Scientist: The target is a DUF4926 domain-containing protein from Deinococcus: MTEWTSYAAGMELLDTVRLNQDLPNKGLRAGAVGVIVEVYTSPDYAYEVEFVNDDGSTNVMLPLRQEQLDPM

The starting antibody Fv, numbered sequentially along each chain, is: VH: EVQLVESGGGLVQPGGSLRLSCAASGFTFSSYNMNWVRQAPGKGLEWVSYIDPSGSSTYYADSVKGRFTISRDNAKNSLYLQMNSLRAEDTAVYYCARLPTYTGSSSYDFIEAYWGQGTLVTVSS VL: DIVMTQSPLSLPVTPGEPASISCRSSQSLFLYGDLYELDWYLQKPGQSPQLLIYLASNRASGVPDRFSGSGSGTDFTLKISRVEAEDVGVYYCMQVENLYTFGQGTRLEIK

This is the structural model for those sequences.
């Protein structure tokens, strides 16, 4: 178990990911499923994740860090 | 004009209970998350508890989990904090607050903050 | 848990001089673009806290332009270009990413 192994867990653009913590201020709960729609490397490392409603419309889109996400 | 008015503070012995109330006006109370924040005498601000608009989701600081219960009555525009098993370290001014939330790239949703005047809870033998 | 650390904790200033307050979070507060989920509050003596700066750099309504916020990632700064007597009080940073966490506060006093 090393930091690069965690980083190399396959989180890339268009991957499906699962939120691993509640974010009450965003109306999101652990287990919410989203899609990586952008990867930020500057000024900070983050994945822009889109969470959708049941009808396919965007619920919320926000940057999340690798440690907040589980790959699917 | 947004107003938040706390009540229910007072002197109580350790192990006792108090129920704080907060009367809200000047905004659509049922649309907003609400919070309790406390401040021990001469100390800094400490977030205590959060409740979503429907009352279905609640969160607590570790220091109060299992002893405090936040609730709301949207028909009465009222927020409550039931405090049980009170300890000396719970002595503080308790503020009812509507705090900012930010929901992604397109919006400064709910950027305003409103605080009541606070109500003092003193836990002392 | 997000830990917020302020410095200095006590800040005596001479009126008319600048002041600077630092706030550091244990993790990035990045939201979008150049916005960060870090707010600043001022609590004047005997009063409830009032919002001063939101999203790291935006002045709340009615806040004088001598107040400015800056920073990114985990490091944030509140500056007062010329301190006035009415600026006395305790300044708090607060993270807004996951619930709320305040810094310890910085007491600004006139010397």
């Amino acid at each position: 178990m090393t930091e690069w192994t965690s980083y190399a867990a396959g989180m890339e653009l268009l991957d499906t990911v699962r939120l691993n913590q509640d974010l009450p201020n965003k109306g999101l709960r652990a287990g919410a499923v989203g899609v990586i729609v952008e990867v930020y490397t500057s000024p900070d490392y983050a994945y822009e994740v889109e969470f959708v409603n049941d009808d396919g419309s965007t619920n919320v889109m926000l940057p999340l860090r690798q440690e907040q996400l589980d790959p699917m | 004009e947004v107003q938040l008015v706390e009540s229910g503070g007072g002197l109580v012995q350790p192990g006792g209970s108090l129920r704080l109330s907060c009367a809200a006006s000047g905004f659509t109370f049922s649309s907003y998350n609400m919070n309790w924040v406390r401040q021990a005498p001469g100390k800094g601000l400490e977030w205590v508890s959060y409740i979503d608009p429907s009352g279905s989701s609640t969160y607590y600081a570790d220091s109060v989990k299992g002893r405090f219960t936040i609730s709301r009555d949207n028909a009465k525009n009222s927020l409550y904090l039931q405090m049980n098993s009170l300890r000396a370290e719970d002595t503080a001014v308790y503020y009812c607050a509507r705090l900012p939330t930010y929901t992604g790239s397109s919006s400064y949703d709910f950027i305003e903050a409103y605080w009541g005047q606070g109500t003092l809870v003193t836990v002392s033998s | 848990d997000i830990v917020m650390t302020q410095s200095p904790l006590s800040l005596p200033v001479t009126p008319g001089e600048p002041a600077s307050i630092s706030c550091r979070s244990s993790q990035s507060l990045f939201l979008y673009g150049d916005l960060y989920e870090l707010d600043w509050y001022l609590q004047k003596p005997g009063q409830s806290p009032q919002l001063l700066i939101y999203l790291a750099s935006n002045r709340a309504s009615g806040v004088p332009d001598r107040f400015s916020g800056s920073g990114s990632g985990t490091d944030f700064t509140l500056k007062i270009s010329r301190v006035e007597a009415e600026d006395v009080g305790v300044y708090y940073c607060m993270q807004v990413e996951n619930l709320y966490t305040f810094g310890q506060g910085t007491r600004l006093e006139i010397k």

All structures and outcomes here come from computer predictions, not laboratory measurements.

The first trial is heavy-chain S57Y+Y59D+Y102F with light-chain E37F. Ser57 grazes the target's Arg29, Tyr59 hydrogen-bonds to Asp22 and rests on Pro24, Tyr102's backbone bonds to Lys26, and Glu37 salt-bridges that lysine. Estimate whether this improves, impairs or maintains binding.

Colleague: Likely impairs it, and no reliable pose emerges. Plausibly, Asp59 repels the target's Asp22 while Phe37 leaves Lys26 without its polar partner.

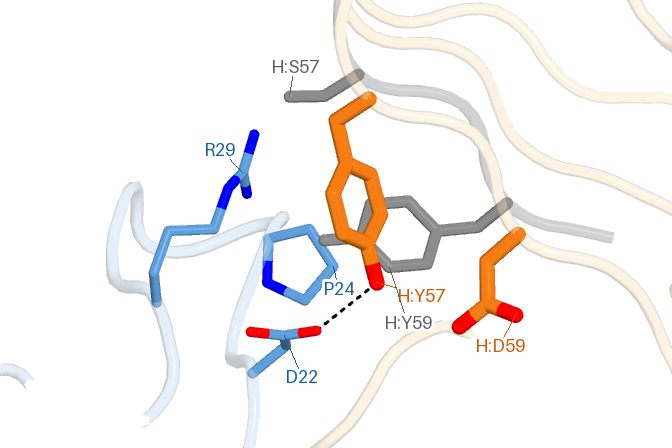
Heavy-chain S57Y+Y59D near Asp22, Pro24 and Arg29, with old side chains gray, new ones orange and target residues blue. In every panel, a dashed line is a polar contact in that particular model; some don't hold up in repeat predictions, and the text doesn't count them.

Scientist: Next is heavy-chain E112D+A113V with light-chain F30L+Y36H. The heavy-chain pair makes no lasting contact, Phe30 lies against the target's Tyr40 and Pro63, and Tyr36 hydrogen-bonds to Asp44. Does this help or harm predicted binding?

Colleague: Neither, really. Leu30 keeps only Pro63, and the other new residues have no stable contact. The bond to Asp44 seems dispensable.

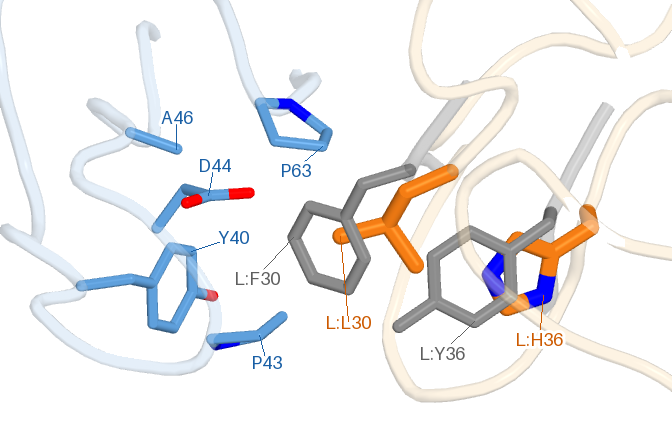
Light-chain F30L+Y36H with the target's Tyr40, Asp44 and Pro63.

Scientist: Take heavy-chain S56G with light-chain Q27L+E97K+N98L. Ser56 has no regular partner, Gln27 leans on the target's Arg65, Glu97 salt-bridges it, and Asn98 meets Leu23. Is this an improvement over the running best?

Colleague: No, it's a predicted step backward, with no dependable pose. Lys97 would put positive charge beside the target's Arg65, a possible cause.

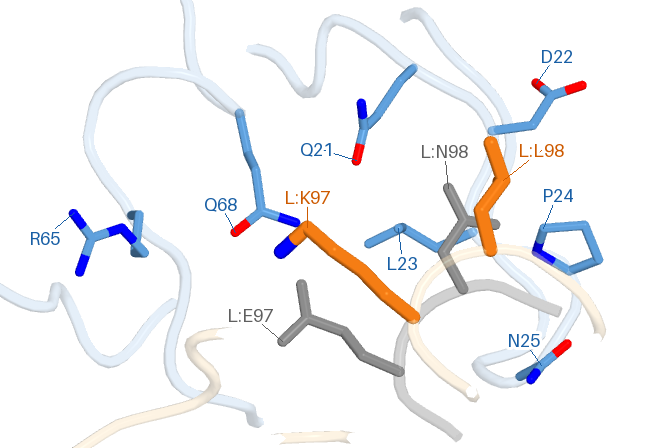
Light-chain N98L+E97K with the target's Leu23, Arg65 and Gln68.

Scientist: Heavy-chain Y59V comes with light-chain S28D+E97D. Tyr59 covers the target's Asp22 and Pro24, while Ser28's backbone and Glu97's charge hold Arg65. Is modelled binding lower or higher?

Colleague: Much lower, and the pose is uncertain. Valine cannot supply tyrosine's ring or hydroxyl, and the shorter Asp97 may miss the arginine, but their effects can't be separated.

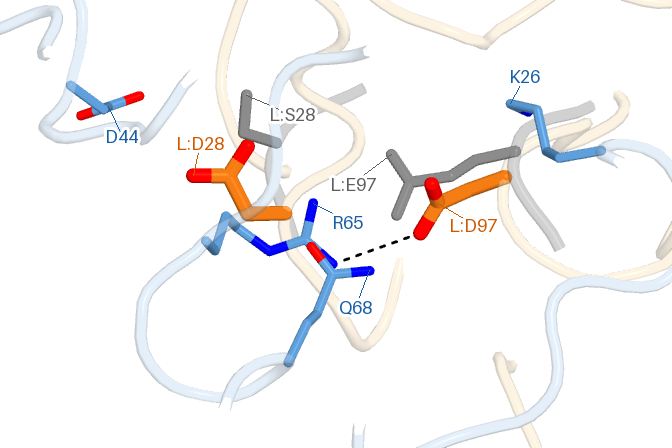
Light-chain E97D+S28D with the target's Asp44, Arg65 and Gln68.

Scientist: What's light-chain E37Q alone, replacing the salt-bridge partner of the target's Lys26, likely to do to binding?

Colleague: Likely nothing. Gln37 hydrogen-bonds to the lysine instead, with small contact shifts elsewhere, so a neutral polar partner apparently suffices. The running best is still the starting design.

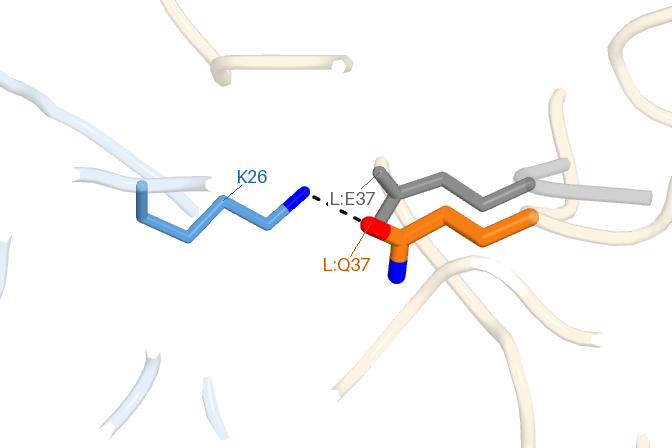
Light-chain E37Q beside the target's Lys26.

Scientist: Now heavy-chain S57T+T103I with light-chain E37A. Ser57 skims the target's Arg29, Thr103 brushes Asn25, Lys26 and Val60, and Glu37 pairs with Lys26. What's your estimate?

Colleague: Likely impairs binding severely, leaving no trustworthy pose. Unlike glutamine, alanine offers the lysine no side-chain hydrogen bond, though the heavy-chain mutations may contribute.

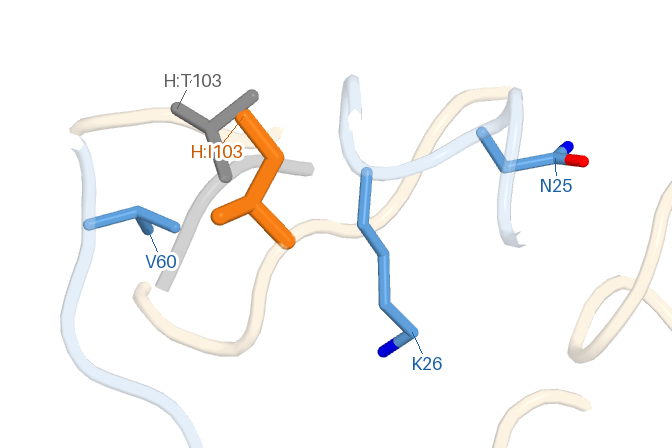
Heavy-chain T103I with the target's Asn25, Lys26 and Val60.

Scientist: In heavy-chain S56E+S57E+Y102D, Ser56 starts without a firm contact, Ser57 near the target's Arg29, and Tyr102 with a backbone bond to Lys26. Tell me plainly whether it helps or harms.

Colleague: It harms predicted binding, and no convincing pose results. The target is acidic overall, so the added negative charge may be unwelcome despite those basic neighbours.

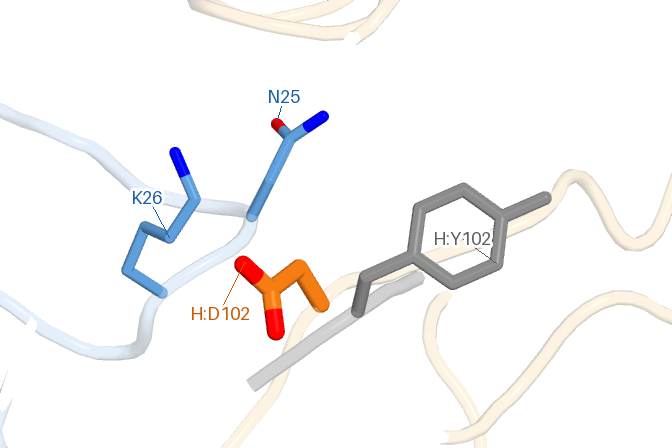
Heavy-chain Y102D with the target's Asn25 and Lys26.

Scientist: Consider heavy-chain T101S with light-chain S28K+L99Q. Thr101 grazes the target's Asn25, Ser28's backbone bonds to Arg65, and Leu99 sits on Pro24 while its backbone bonds to Asn25. Is this variant an improvement?

Colleague: No, it's a large predicted step backward, without a settled pose. Gln99 may cover the proline poorly, and Lys28 could repel the arginine.

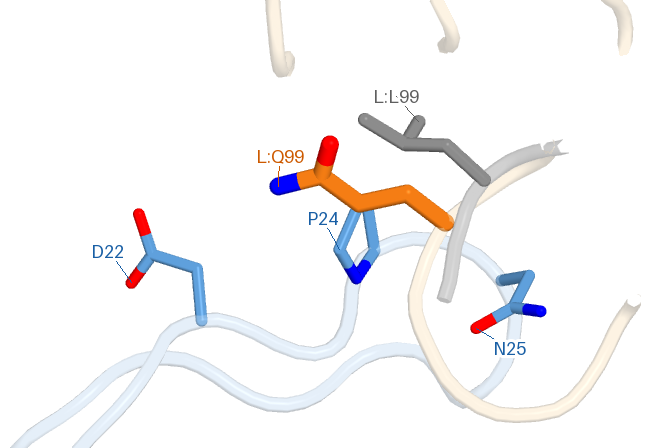
Light-chain L99Q with the target's Asp22, Pro24 and Asn25.

Scientist: Then heavy-chain S105I with light-chain F30W+E97Y. Ser105 just reaches the target's Met61, Phe30 contacts Tyr40 and Pro63, and Glu97 pairs with Arg65. Is computed binding lower or higher?

Colleague: Higher, making this the running best. Ile105 nestles against the target's Val60 and Met61, Trp30 extends to Ala46, and Tyr97 hydrogen-bonds to Gln68. Light-chain Gln27 now bonds to Arg65, while Ser28 and Tyr36 lose their bonds. Covering more nonpolar surface probably outweighs the lost salt bridge, though no mutation alone can take credit.

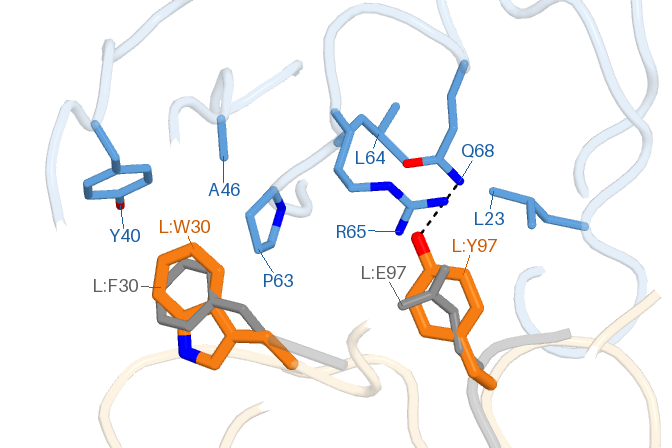
Light-chain F30W+E97Y with the target's Tyr40, Ala46, Pro63, Arg65 and Gln68.

Scientist: On that design, take heavy-chain T101V with light-chain Y32L+Y97F. Thr101 brushes the target's Asn25, Tyr32 has no stable contact, and Tyr97 bonds to Gln68. What's the likely effect?

Colleague: Likely nothing. Val101 still brushes Asn25, Phe97 lies against Arg65, and Leu32 takes over Tyr40 and Pro63 from Trp30. The contacts seem redistributed with little net gain.

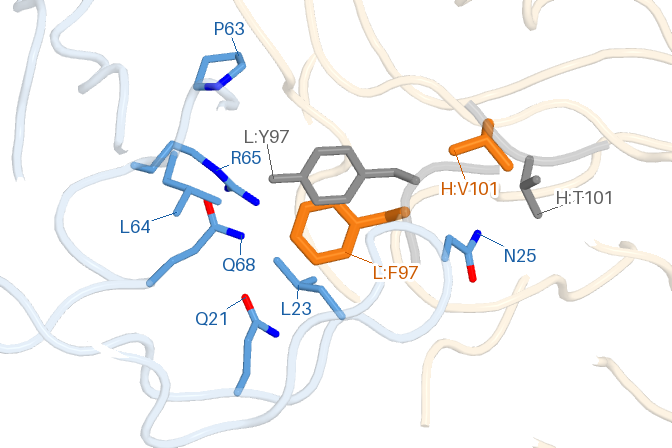
Light-chain Y97F and heavy-chain T101V with the target's Asn25, Arg65 and Gln68.

Scientist: Heavy-chain Y50F joins light-chain Q27E+E37Q+V96N. Tyr50 rests on the target's Pro24 and bonds to its backbone, Gln27 bonds to Arg65, Glu37 salt-bridges Lys26, and Val96's backbone bonds to Asn25. Estimate the effect on binding.

Colleague: Likely improves it, and this becomes the running best. Phe50 lies on Pro24 and Asn25, Glu27 salt-bridges Arg65, Gln37 bonds to Lys26, and Asn96's side chain bonds to Asn25. Heavy-chain Thr103 gains a backbone bond with Met61. E37Q alone was neutral earlier, so the gain probably involves the others, perhaps through better polar pairing.

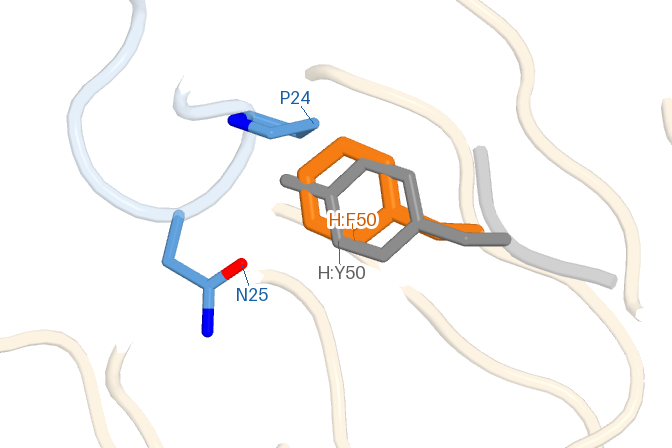
Heavy-chain Y50F with the target's Pro24 and Asn25.

Scientist: Next, heavy-chain T103Y with light-chain L31M+Q37D+N98T. Thr103 has that bond with the target's Met61, Leu31 skims Lys26, Leu62 and Pro63, Gln37 holds Lys26, and Asn98 meets Leu23. Help or harm?

Colleague: Neither, by prediction. Tyr103 trades the Met61 bond for packing on Lys26, Met31 stays peripheral, Asp37 salt-bridges Lys26, and Thr98 bonds to Asp22's backbone. Again, the lysine seems to accept an acid or an amide.

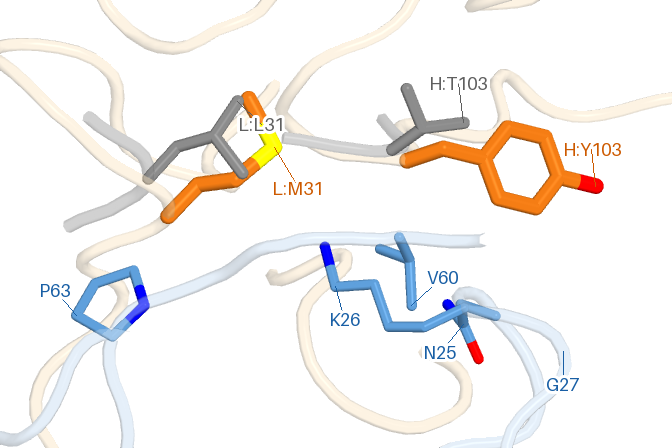
Heavy-chain T103Y and light-chain L31M with the target's Lys26, Val60 and Pro63.

Scientist: Heavy-chain T103V alone changes that same threonine, backbone-bonded to the target's Met61. Is it an improvement over the running best?

Colleague: Yes, a predicted improvement, and it carries forward. Val103 presses against the target's Val60, and its backbone bonds to Lys26. Heavy-chain Ile105 takes over the Met61 backbone bond and reaches Glu48, while light-chain Ser28 bonds to Asp44. Swapping a hydroxyl for a methyl probably suits this nonpolar spot without adding bulk.

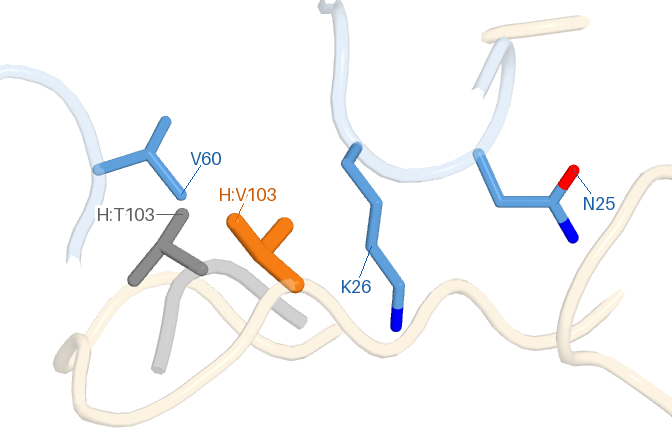
Heavy-chain T103V with the target's Asn25, Lys26 and Val60.

Scientist: Now light-chain W30F+N96V+Y97D. Trp30 spans the target's Tyr40, Pro43, Asp44 and Pro63, Asn96 bonds to Asn25 through side chain and backbone, and Tyr97 contacts Lys26 and Gln68. Is modelled binding lower or higher?

Colleague: Lower. Phe30 only grazes the target, and Val96 keeps just the backbone bond. Asp97 salt-bridges Lys26 and Arg65 and bonds to Gln68, but that apparently cannot replace the lost packing and hydrogen bonding.

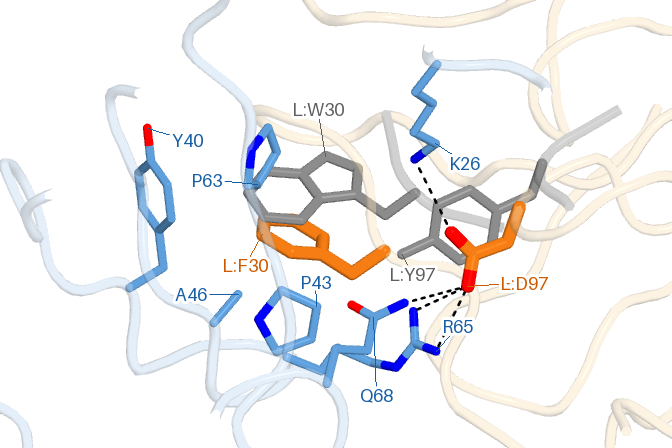
Light-chain W30F+Y97D with the target's Lys26, Tyr40, Pro63, Arg65 and Gln68.

Scientist: Take heavy-chain F50I+G104S with light-chain L31G+N98P. Phe50 sits on the target's Pro24, with light touches from Gly104 on Met61 and Leu62, Leu31 on Lys26 and Pro63, and Asn98 along Gln21 to Asn25. What's this likely to do to binding?

Colleague: Likely diminish it sharply, with no credible pose to inspect. Ile50 lacks a ring to lay against the proline, and the glycine and proline swaps could reshape the binder's loops.

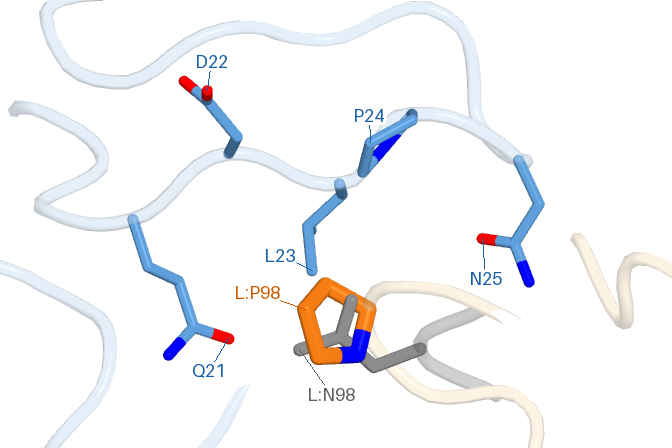
Light-chain N98P alongside the target's Gln21 to Asn25.

Scientist: In light-chain S28D+Y32E+Y36Q, Ser28 starts bonded to the target's Asp44, Tyr32 against Pro63, and Tyr36 brushing Pro43. Improves, impairs or maintains?

Colleague: Likely impairs binding. Asp28 merely skims Arg65, Gln36 has no lasting contact, and Glu32 lands near the target's Glu48. Heavy-chain Val103 and Ile105 lose contacts too. Repulsion from this acidic patch is a reasonable explanation.

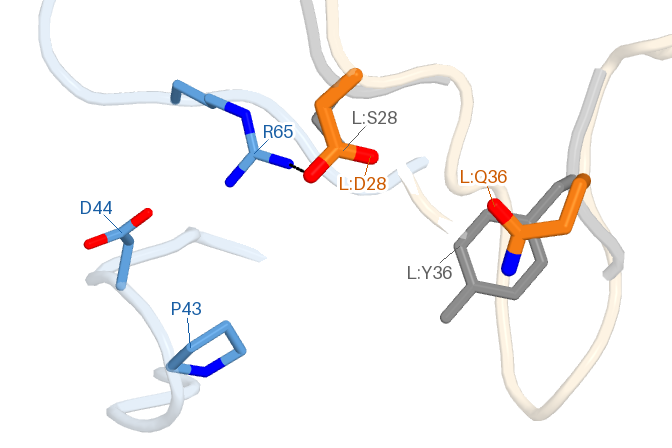
Light-chain S28D+Y36Q with the target's Pro43, Asp44 and Arg65.

Scientist: Heavy-chain V103T comes with light-chain N96T+Y97R+N98T. Val103 holds the target's Lys26 and Val60, Asn96 bonds to Asn25, Tyr97 meets Lys26 and Gln68, and Asn98 brushes Gln21 to Asn25. Does it help or harm?

Colleague: It harms predicted binding greatly. Thr103 and Thr98 make only faint contact, Thr96 keeps just the backbone bond, and heavy-chain Ile105 slips off Met61 and Glu48. Arg97 still bonds to Gln68, but brings positive charge near Lys26 and Arg65. That, plus undoing T103V, probably contributes.

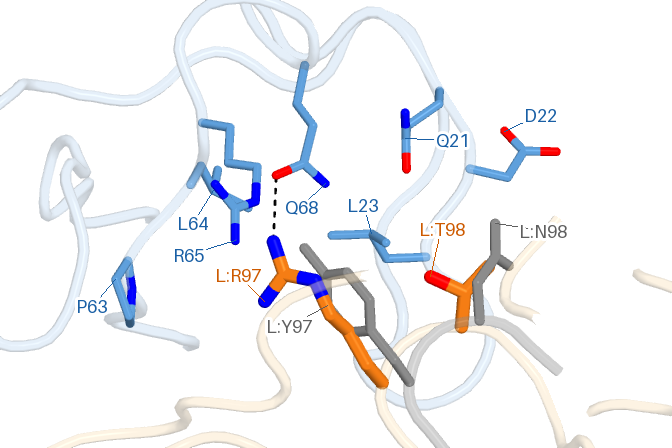
Light-chain Y97R+N98T with the target's Asp22, Leu23, Arg65 and Gln68.

Scientist: Which design is best overall?

Colleague: The one with heavy-chain Y50F+T103V+S105I and light-chain Q27E+F30W+E37Q+V96N+E97Y, predicted with a confident interface to bind far better than the start: VH: EVQLVESGGGLVQPGGSLRLSCAASGFTFSSYNMNWVRQAPGKGLEWVSFIDPSGSSTYYADSVKGRFTISRDNAKNSLYLQMNSLRAEDTAVYYCARLPTYVGISSYDFIEAYWGQGTLVTVSS VL: DIVMTQSPLSLPVTPGEPASISCRSSESLWLYGDLYQLDWYLQKPGQSPQLLIYLASNRASGVPDRFSGSGSGTDFTLKISRVEAEDVGVYYCMQNYNLYTFGQGTRLEIK

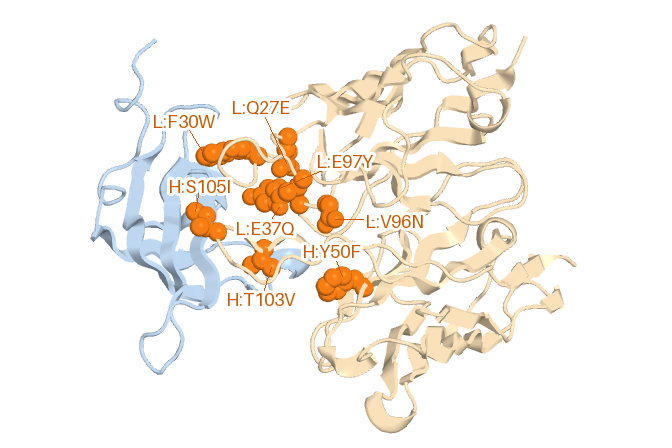
The whole final complex, target pale blue and binder pale orange, with side chains that differ from the start as orange spheres.

Scientist: So what does this target want from a binder?

Colleague: The predictions favor nonpolar coverage edged with polar partners. Heavy-chain Phe50 and Tyr59 and light-chain Leu99 cover the target's Pro24, with Tyr59 also bonding to Asp22. Heavy-chain Val103 and Ile105 supply branched nonpolar side chains along Val60 and Met61, and light-chain Trp30 spreads a broad ring from Tyr40 to Pro63. Also on the light chain, they favor an amide at 96 for Asn25, an amide or acid at 37 for Lys26, an acid at 27 for Arg65, and an aromatic at 97.

They disfavor stripping the cover from Pro24, nonpolar residues at light-chain 37, positive charge near Arg65, and acids beside Asp22, Asp44 or Glu48. Only T103V is a gain isolated in its own trial, so most of these preferences are inferences from mutations made together.